Ranking minibinder variants against a MerR-type protein

The target is an HTH merR-type domain-containing protein from Actinomycetes.

Target sequence: MLLDTVGRSSVEGRAGVLIGELAERTGTSERLLRYYERMGLLSPQRRPNGYRFYDRCAEESVVRIRALLAAGLPTRVIRQVLPCTAENASVLPCPGVLDALRGQLSALDERSARIASARETLVRTIAAAEGALASADPASAAMRERAQEPA

Starting binder sequence: SPDEKELDELFYEVLGLLEELPGSDLAEELMEALLEAYQASDNGKAEEKALKKVEAVVAMMAKHGGKYKKEIKIAKKVIKLSRKLIKEAQ

This is the structural model for those sequences.
């Protein structure tokens, strides 16, 4: 207990990293990081010198933000569901956040079904085209075979 | 640079407008392509590939009458200015 409490280095004890190093560590462009900051998804620590610093929680948040945006969630929903620390985990979601998440899941399921149907249609179309070409090829092959074996 | 600042403002404006169109597949596709371009801003080849996706979605949006008029106008400015900056970096 005492060693855990005393020995635990606080995350604020690090100098943090600047936006360029955060970009490198997360594989995320500085422009996109500034967009996340503008949208309230990423909050830098400010030092007295005016520079913006980003800790390990920021790095983990960037990864999560990118994934949630890729899932099609609006920034207002993402803001409510970004867990980074135990304090973030205790934040109560606004009414309707769960509905928004379920709605987006349903939309993704519908899109997935449409893609699967399109894929099946294409598979059948390719098979039909291959069958048509095979029907043409037997006649050509028979003619070539007849030429090699004069009757 | 002044062009880079203008480009950021155009991105913020169009992305903000697109979030106000929930349930639009085309708006989501345009958002995704724009974010991909923003992500690729340090790689001109990857950025141009993303900008071609932006153009394709804009073309599809234009077929819906005037529904996406604001979004299309701003997205075209984003494409033009992004390409200018790519050329200047070469």
């Amino acid at each position: 207990m005492l060693l855990d409490t005393v020995g635990r280095s606080s995350v604020e004890g690090r100098a943090g990293v600047l936006i360029g190093e955060l970009a490198e560590r997360t594989g995320t462009s500085e422009r996109l990081l500034r967009y996340y900051e503008r949208m309230g998804l990423l909050s830098p620590q400010r030092r007295p010198n005016g520079y913006r610093f980003y800790d390990r929680c920021a790095e983990e948040s960037v990864v999560r933000i990118r994934a949630l945006l890729a899932a099609g969630l609006p920034t207002r929903v993402i803001r409510q569901v970004l867990p980074c620390t135990a304090e973030n985990a205790s934040v109560l979601p606004c009414p309707g956040v769960l509905d928004a998440l379920r709605g987006q899941l349903s939309a993704l399921d519908e899109r997935s079904a449409r893609i699967a149907s399109a894929r099946e249609t294409l598979v059948r179309t390719i098979a039909a085209a291959e069958g048509a070409l095979a029907s043409a090829d037997p006649a050509s092959a028979a003619m070539r075979e007849r030429a090699q074996e004069p009757a | 640079s002044p062009d880079e600042k203008e480009l950021d403002e155009l991105f913020y404006e169009v992305l903000g407008l697109l979030e106000e169109l929930p349930g639009s597949d085309l708006a989501e596709e345009l958002m995704e392509a724009l974010l991909e371009a923003y992500q690729a801003s340090d790689n001109g080849k990857a950025e141009e590939k993303a900008l071609k996706k932006v153009e394709a979605v804009v073309a599809m949006m234009a077929k819906h009458g005037g529904k996406y008029k604001k979004e299309i106008k701003i997205a075209k400015k984003v494409i033009k200015l992004s390409r200018k900056l790519i050329k200047e970096a070469q």

All structures and outcomes here are computed rather than measured, with each mutation's effect inferred from a model's assessment of the predicted interface.

Problem. The starting design is the first incumbent, the design to beat. What does E19L, in the binder's first helix, do?

Solution. The modelled interaction gets much weaker, and the incumbent stays. E19 rests against target T75 and hydrogen-bonds to it, backbone included. Leucine's side chain cannot accept hydrogen bonds, which may explain why the model can no longer place the binder with confidence.

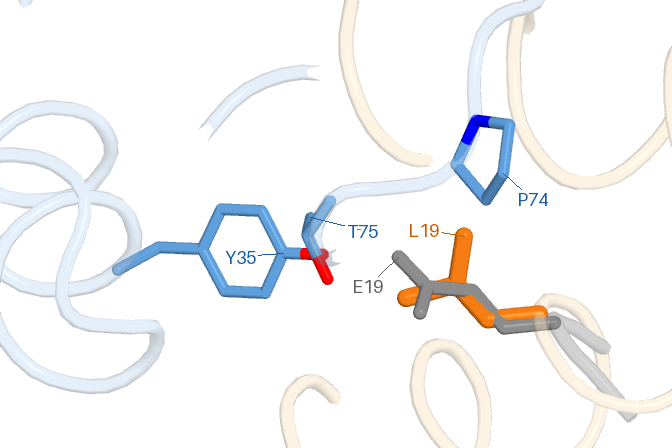
E19L laid onto the incumbent's pose, with the old side chain gray, the new one orange, and target Y35, P74 and T75 blue. Throughout, dashed lines are the polar contacts of just the one model drawn; the text counts only contacts that most of the models share.

Problem. How does a variant with Y38E, in the second helix, fare?

Solution. It is far less likely to bind, by the model, and is dropped. Binder Y38 lies against target R31, L32 and Y35 and makes a backbone hydrogen bond to S29. With glutamate, no reliable pose emerges. Despite the nearby arginine, a negative charge seems a poor substitute for the ring's packing surface.

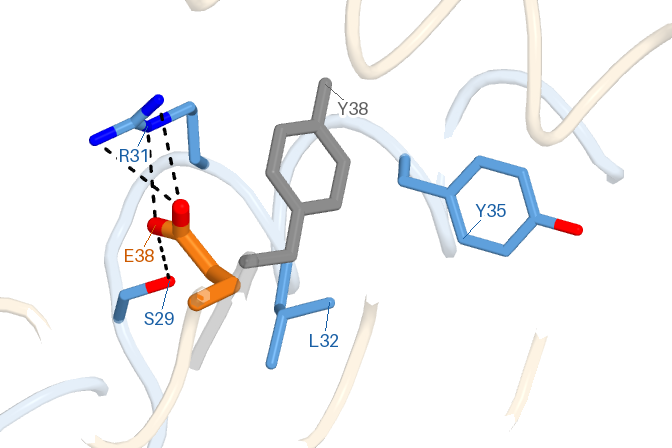
Y38E beside target S29, R31, L32 and Y35.

Problem. What follows from E28F, also in the second helix?

Solution. The modelled interaction gets much stronger, and this variant becomes the incumbent. E28 forms a salt bridge with target R111, whereas F28 nestles against A71, G72, L108 and R111. Binder D25 also gains packing against R111. The ring probably buries nonpolar surface that glutamate leaves uncovered, outweighing the lost charge pair.

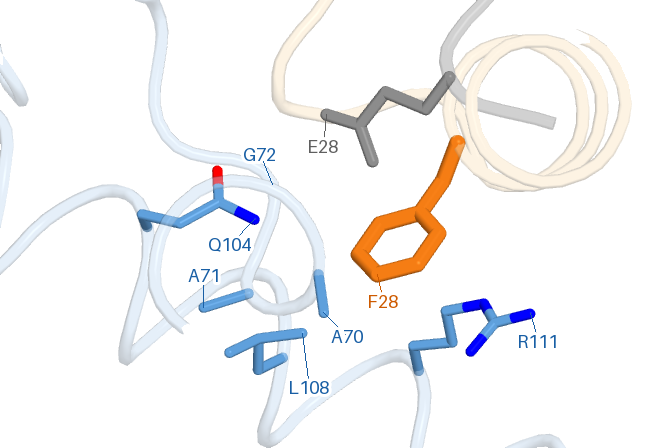
E28F among target A71, G72, L108 and R111.

Problem. With F28 in place, what is the effect of Q39N in the second helix?

Solution. Predicted binding is about the same, so Q39 stays. Both amides hydrogen-bond to the backbone of target G27 and S29. Packing shifts from target T28 to L32, and binder L35 loses contact with target Y35. The shorter amide apparently does much the same job.

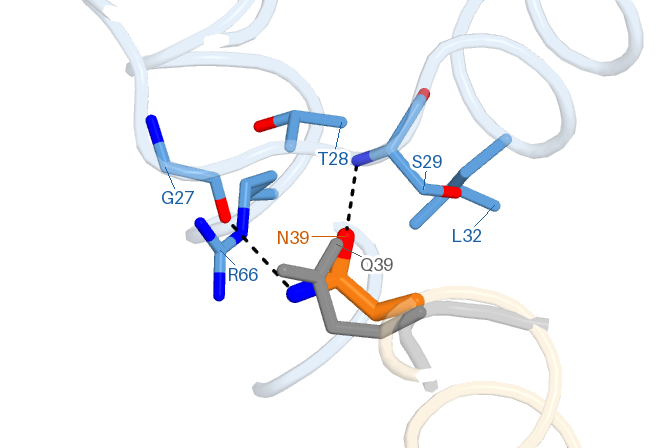
Q39N near target G27, T28, S29 and L32.

Problem. How does E19M, in the first helix, compare with the incumbent?

Solution. The modelled interaction weakens, and E19 is retained. Methionine preserves the incumbent's packing against target P74 and T75 but loses the hydrogen bonds to T75. Binder Y12 and L35 also lose touch with target Y35. As with leucine, a nonpolar side chain appears unable to replace glutamate's polar grip.

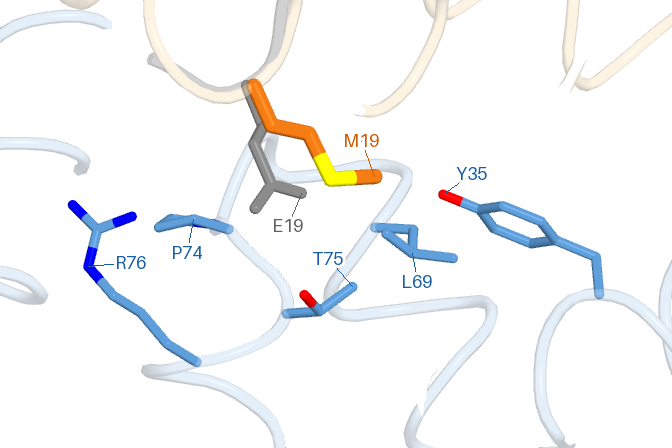
E19M with target Y35, L69, P74, T75 and R76.

Problem. What happens when the second helix carries F28D?

Solution. Binding becomes less likely, by the model, so F28 remains. The ring's contacts with target A71, G72, L108 and R111 vanish, and aspartate finds no lasting partner. Binder D25 and E29 also lose their interactions with R111. Both acids tried here trail phenylalanine, suggesting that this patch rewards packing over charge.

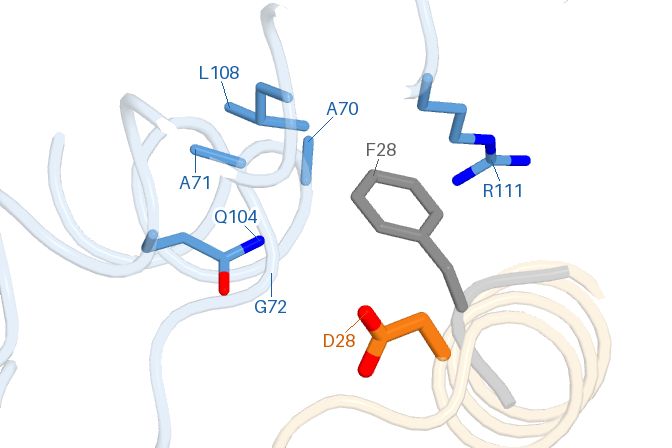
F28D among target A71, G72, L108 and R111.

Problem. What do D8Y and E19H, both in the first helix, do together?

Solution. They weaken the modelled interaction greatly, and neither is kept. Position 8 trades its salt bridge with target R31 for packing against target Y35 and R38. H19 touches target L73 and P74 but lacks the hydrogen bonds to T75. Contacts shift elsewhere too: binder E47 now pairs with R31, while binder Y12, F28 and L35 each lose some packing. The missing polar contacts are a plausible cause, but the two mutations' shares cannot be separated.

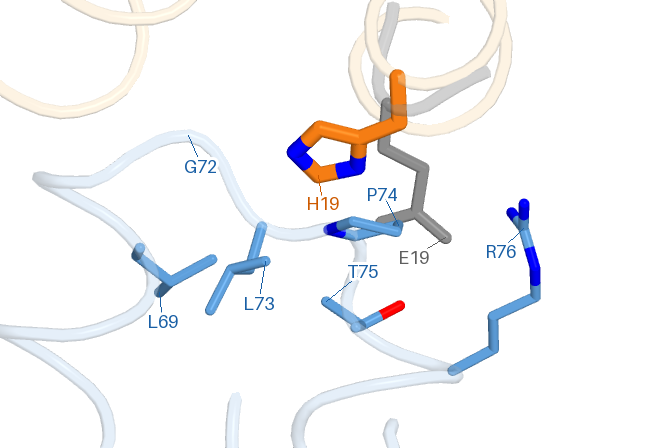
E19H beside target L73, P74, T75 and R76.

Problem. A variant combines E20D in the first helix with D25L in the second. Where does it rank?

Solution. It is less likely to bind than the incumbent, by the model, and is set aside. Salt bridges from binder E20 to target R76, and from binder D25 to target R111 and R114, dwindle to glancing contacts. A new bridge from binder E32 to R111 apparently cannot compensate. Reduced charge pairing is a reasonable explanation, though neither mutation is tested alone.

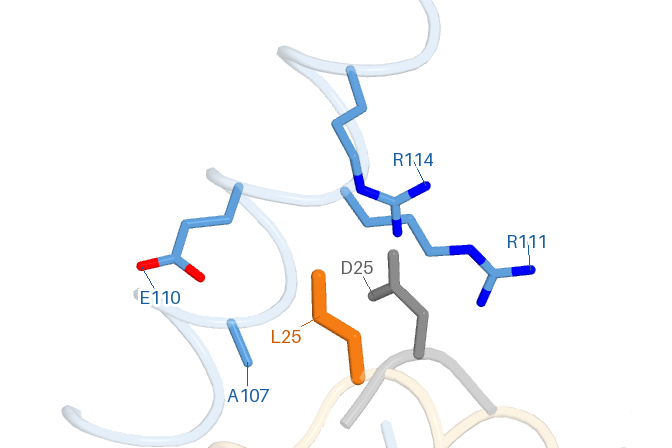
D25L near target A107, E110, R111 and R114.

Problem. What does D3E, at the beginning of the first helix, do?

Solution. The modelled interaction is essentially unchanged, and the incumbent stands. Neither acid keeps a steady contact with the target, so a longer side chain of the same charge probably has little to affect.

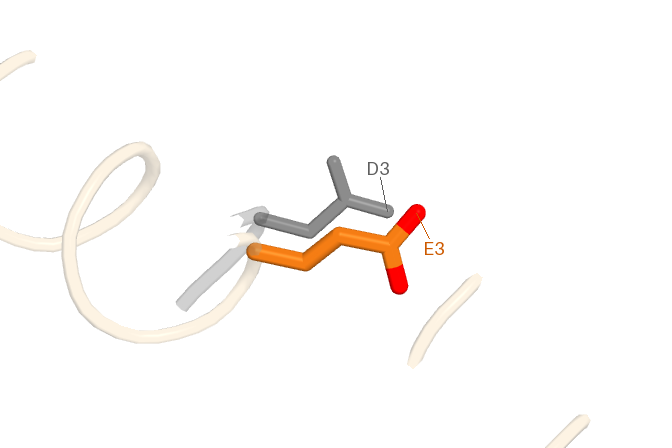
D3E, with no target residue close enough to be drawn.

Problem. How does the binder respond to D8A in the first helix plus Q39R in the second?

Solution. It becomes far less likely to bind, by the model, and both mutations are discarded. In the incumbent, D8 pairs with target R31 and Q39 hydrogen-bonds to the backbone of target G27 and S29. The variant's placement is too uncertain to assign contacts. Alanine cannot form the salt bridge, and arginine may fit poorly where an amide sits; either or both could be responsible.

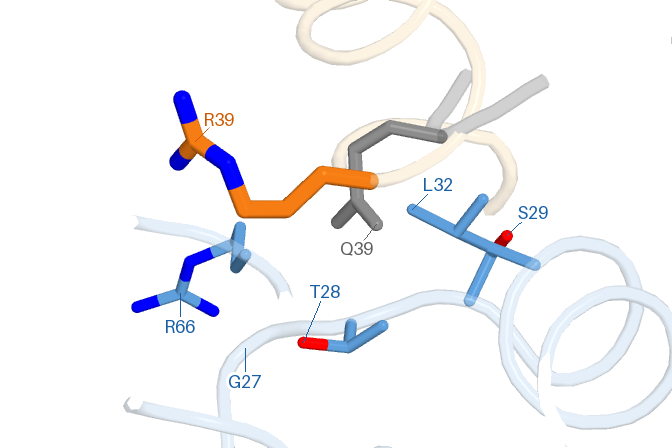
Q39R with target G27, T28, S29, L32 and R66.

Problem. What is the result of L35W, midway along the second helix?

Solution. The modelled interaction gets weaker, so leucine stays. Binder L35 leans on target Y35, while tryptophan contacts target L69 instead, and binder Y12 loses its own contact with Y35. The bulky ring may disturb the packing around that target tyrosine.

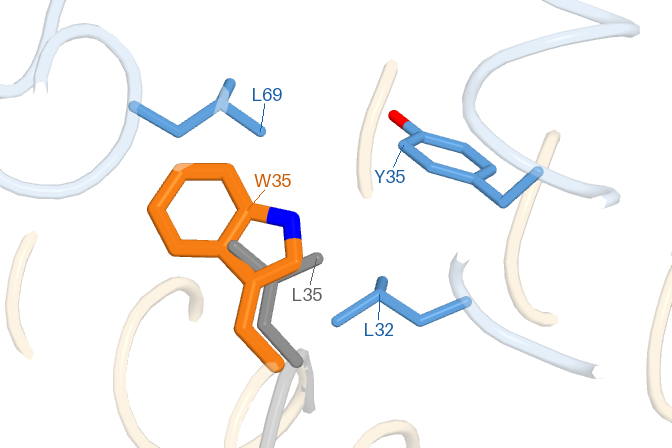
L35W among target L32, Y35 and L69.

Problem. What comes of pairing D8G, in the first helix, with S41R, in the loop after the second?

Solution. Predicted binding falls sharply, leaving the incumbent in place. Binder D8 and S41 both meet target R31, through a salt bridge and packing respectively, and the model finds no dependable arrangement for the variant. Removing an acid and adding a positive charge beside R31 could cause repulsion, and glycine may loosen the helix. The individual effects remain unresolved.

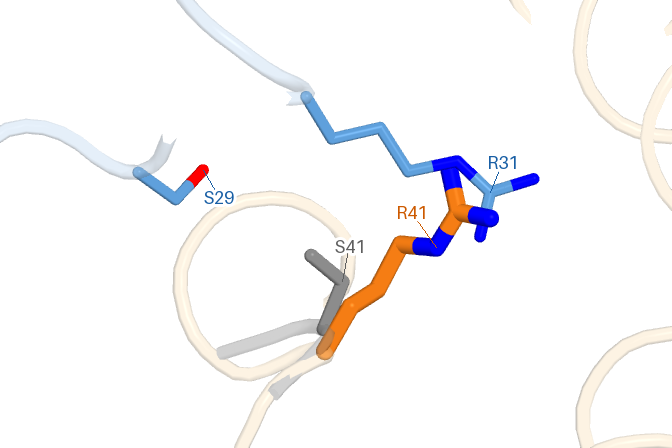
S41R laid onto the incumbent's pose, beside target S29 and R31.

Problem. How does L35H, in the second helix, turn out?

Solution. By the model, this variant is less likely to bind, and it is not carried forward. Where leucine packs against target Y35, histidine only grazes target L32, Y35 and L69. Taken with the tryptophan result, this suggests that the hydrophobic patch suits a medium aliphatic side chain better than either ring.

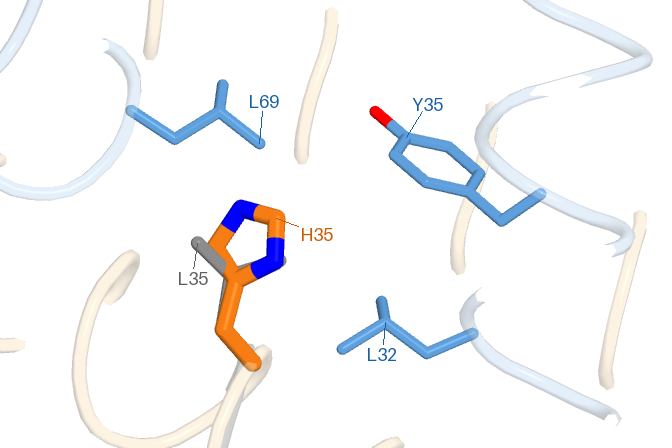
L35H among target L32, Y35 and L69.

Problem. What happens with E32Q and Y38M, both in the second helix?

Solution. The modelled interaction gets stronger, and both mutations enter the incumbent. Binder E32 has no steady partner, whereas Q32 hydrogen-bonds to the backbone of target L69 and touches A70. Unlike a carboxylate, an amide can donate a hydrogen bond, which may suit this spot. M38 preserves tyrosine's backbone hydrogen bond to target S29 and its packing against R31, L32 and Y35, so a ring seems dispensable here. Elsewhere, binder D8 gains a salt bridge with target R34, and binder F11 and E29 settle against target R31 and R111 respectively. The gain can be credited only to the pair.

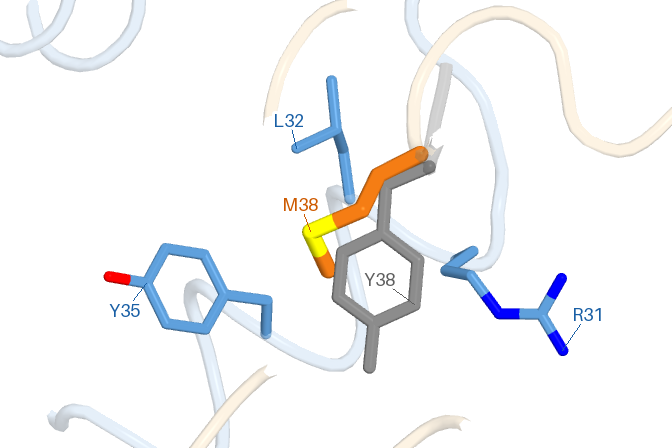
Y38M beside target R31, L32 and Y35.

Problem. How do E4Q and E20D, both in the first helix, affect this incumbent?

Solution. The modelled interaction holds about level, and neither is adopted. Binder E4 merely brushes target R31, while Q4 hydrogen-bonds to it. D20 keeps the salt bridge with target R76, which binder E19 now joins. The contacts do not explain why these additions bring no clear gain. The tolerance of E20D here hints that D25L was the costlier mutation earlier, although the backgrounds differ.

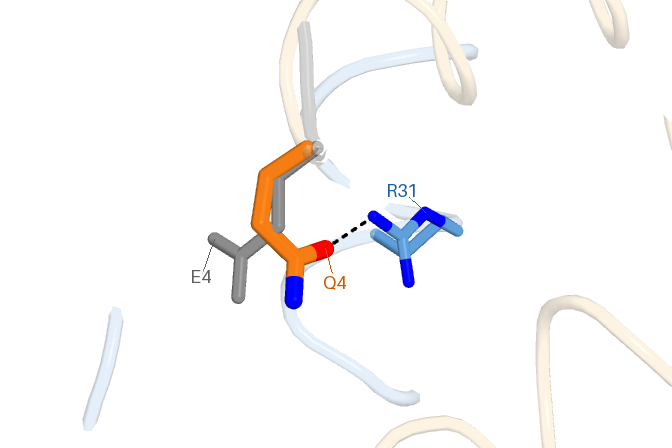
E4Q beside target R31.

The best design overall carries E28F, E32Q and Y38M. Its predicted interface is confident, and by the model it is far more likely to bind than the start.

Final binder sequence: SPDEKELDELFYEVLGLLEELPGSDLAFELMQALLEAMQASDNGKAEEKALKKVEAVVAMMAKHGGKYKKEIKIAKKVIKLSRKLIKEAQ

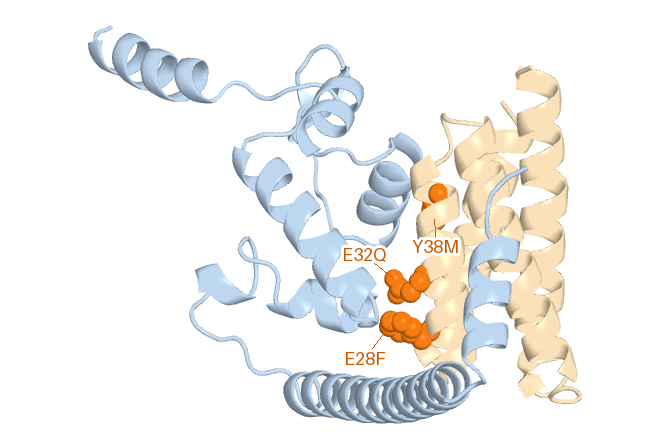
The whole final complex, with the target pale blue, the binder pale orange, and side chains that differ from the start as orange spheres.

The predictions favor a binder whose first two helices combine nonpolar packing with well-placed polar groups. Single mutations give the clearest support to phenylalanine at binder position 28, against target G72, L108 and R111; glutamate at 19, hydrogen-bonded to target T75; and leucine at 35, which joins binder Y12 and L15 around target Y35. Binder position 38 appears to need a sizeable, largely nonpolar side chain, and methionine there does best in combination with glutamine at 32. At 39, either amide reaches the target backbone at G27 and S29.

Acids facing the target's arginines also appear favored, though that evidence comes from paired mutations: binder D8 toward R31 and R34, an acid at 20 toward R76, and D25 toward R114. The predictions argue against acids at binder positions 28 and 38, leucine or methionine at 19, and tryptophan or histidine at 35. They also disfavor losing D8 while introducing histidine at 19 or arginine at 39 or 41.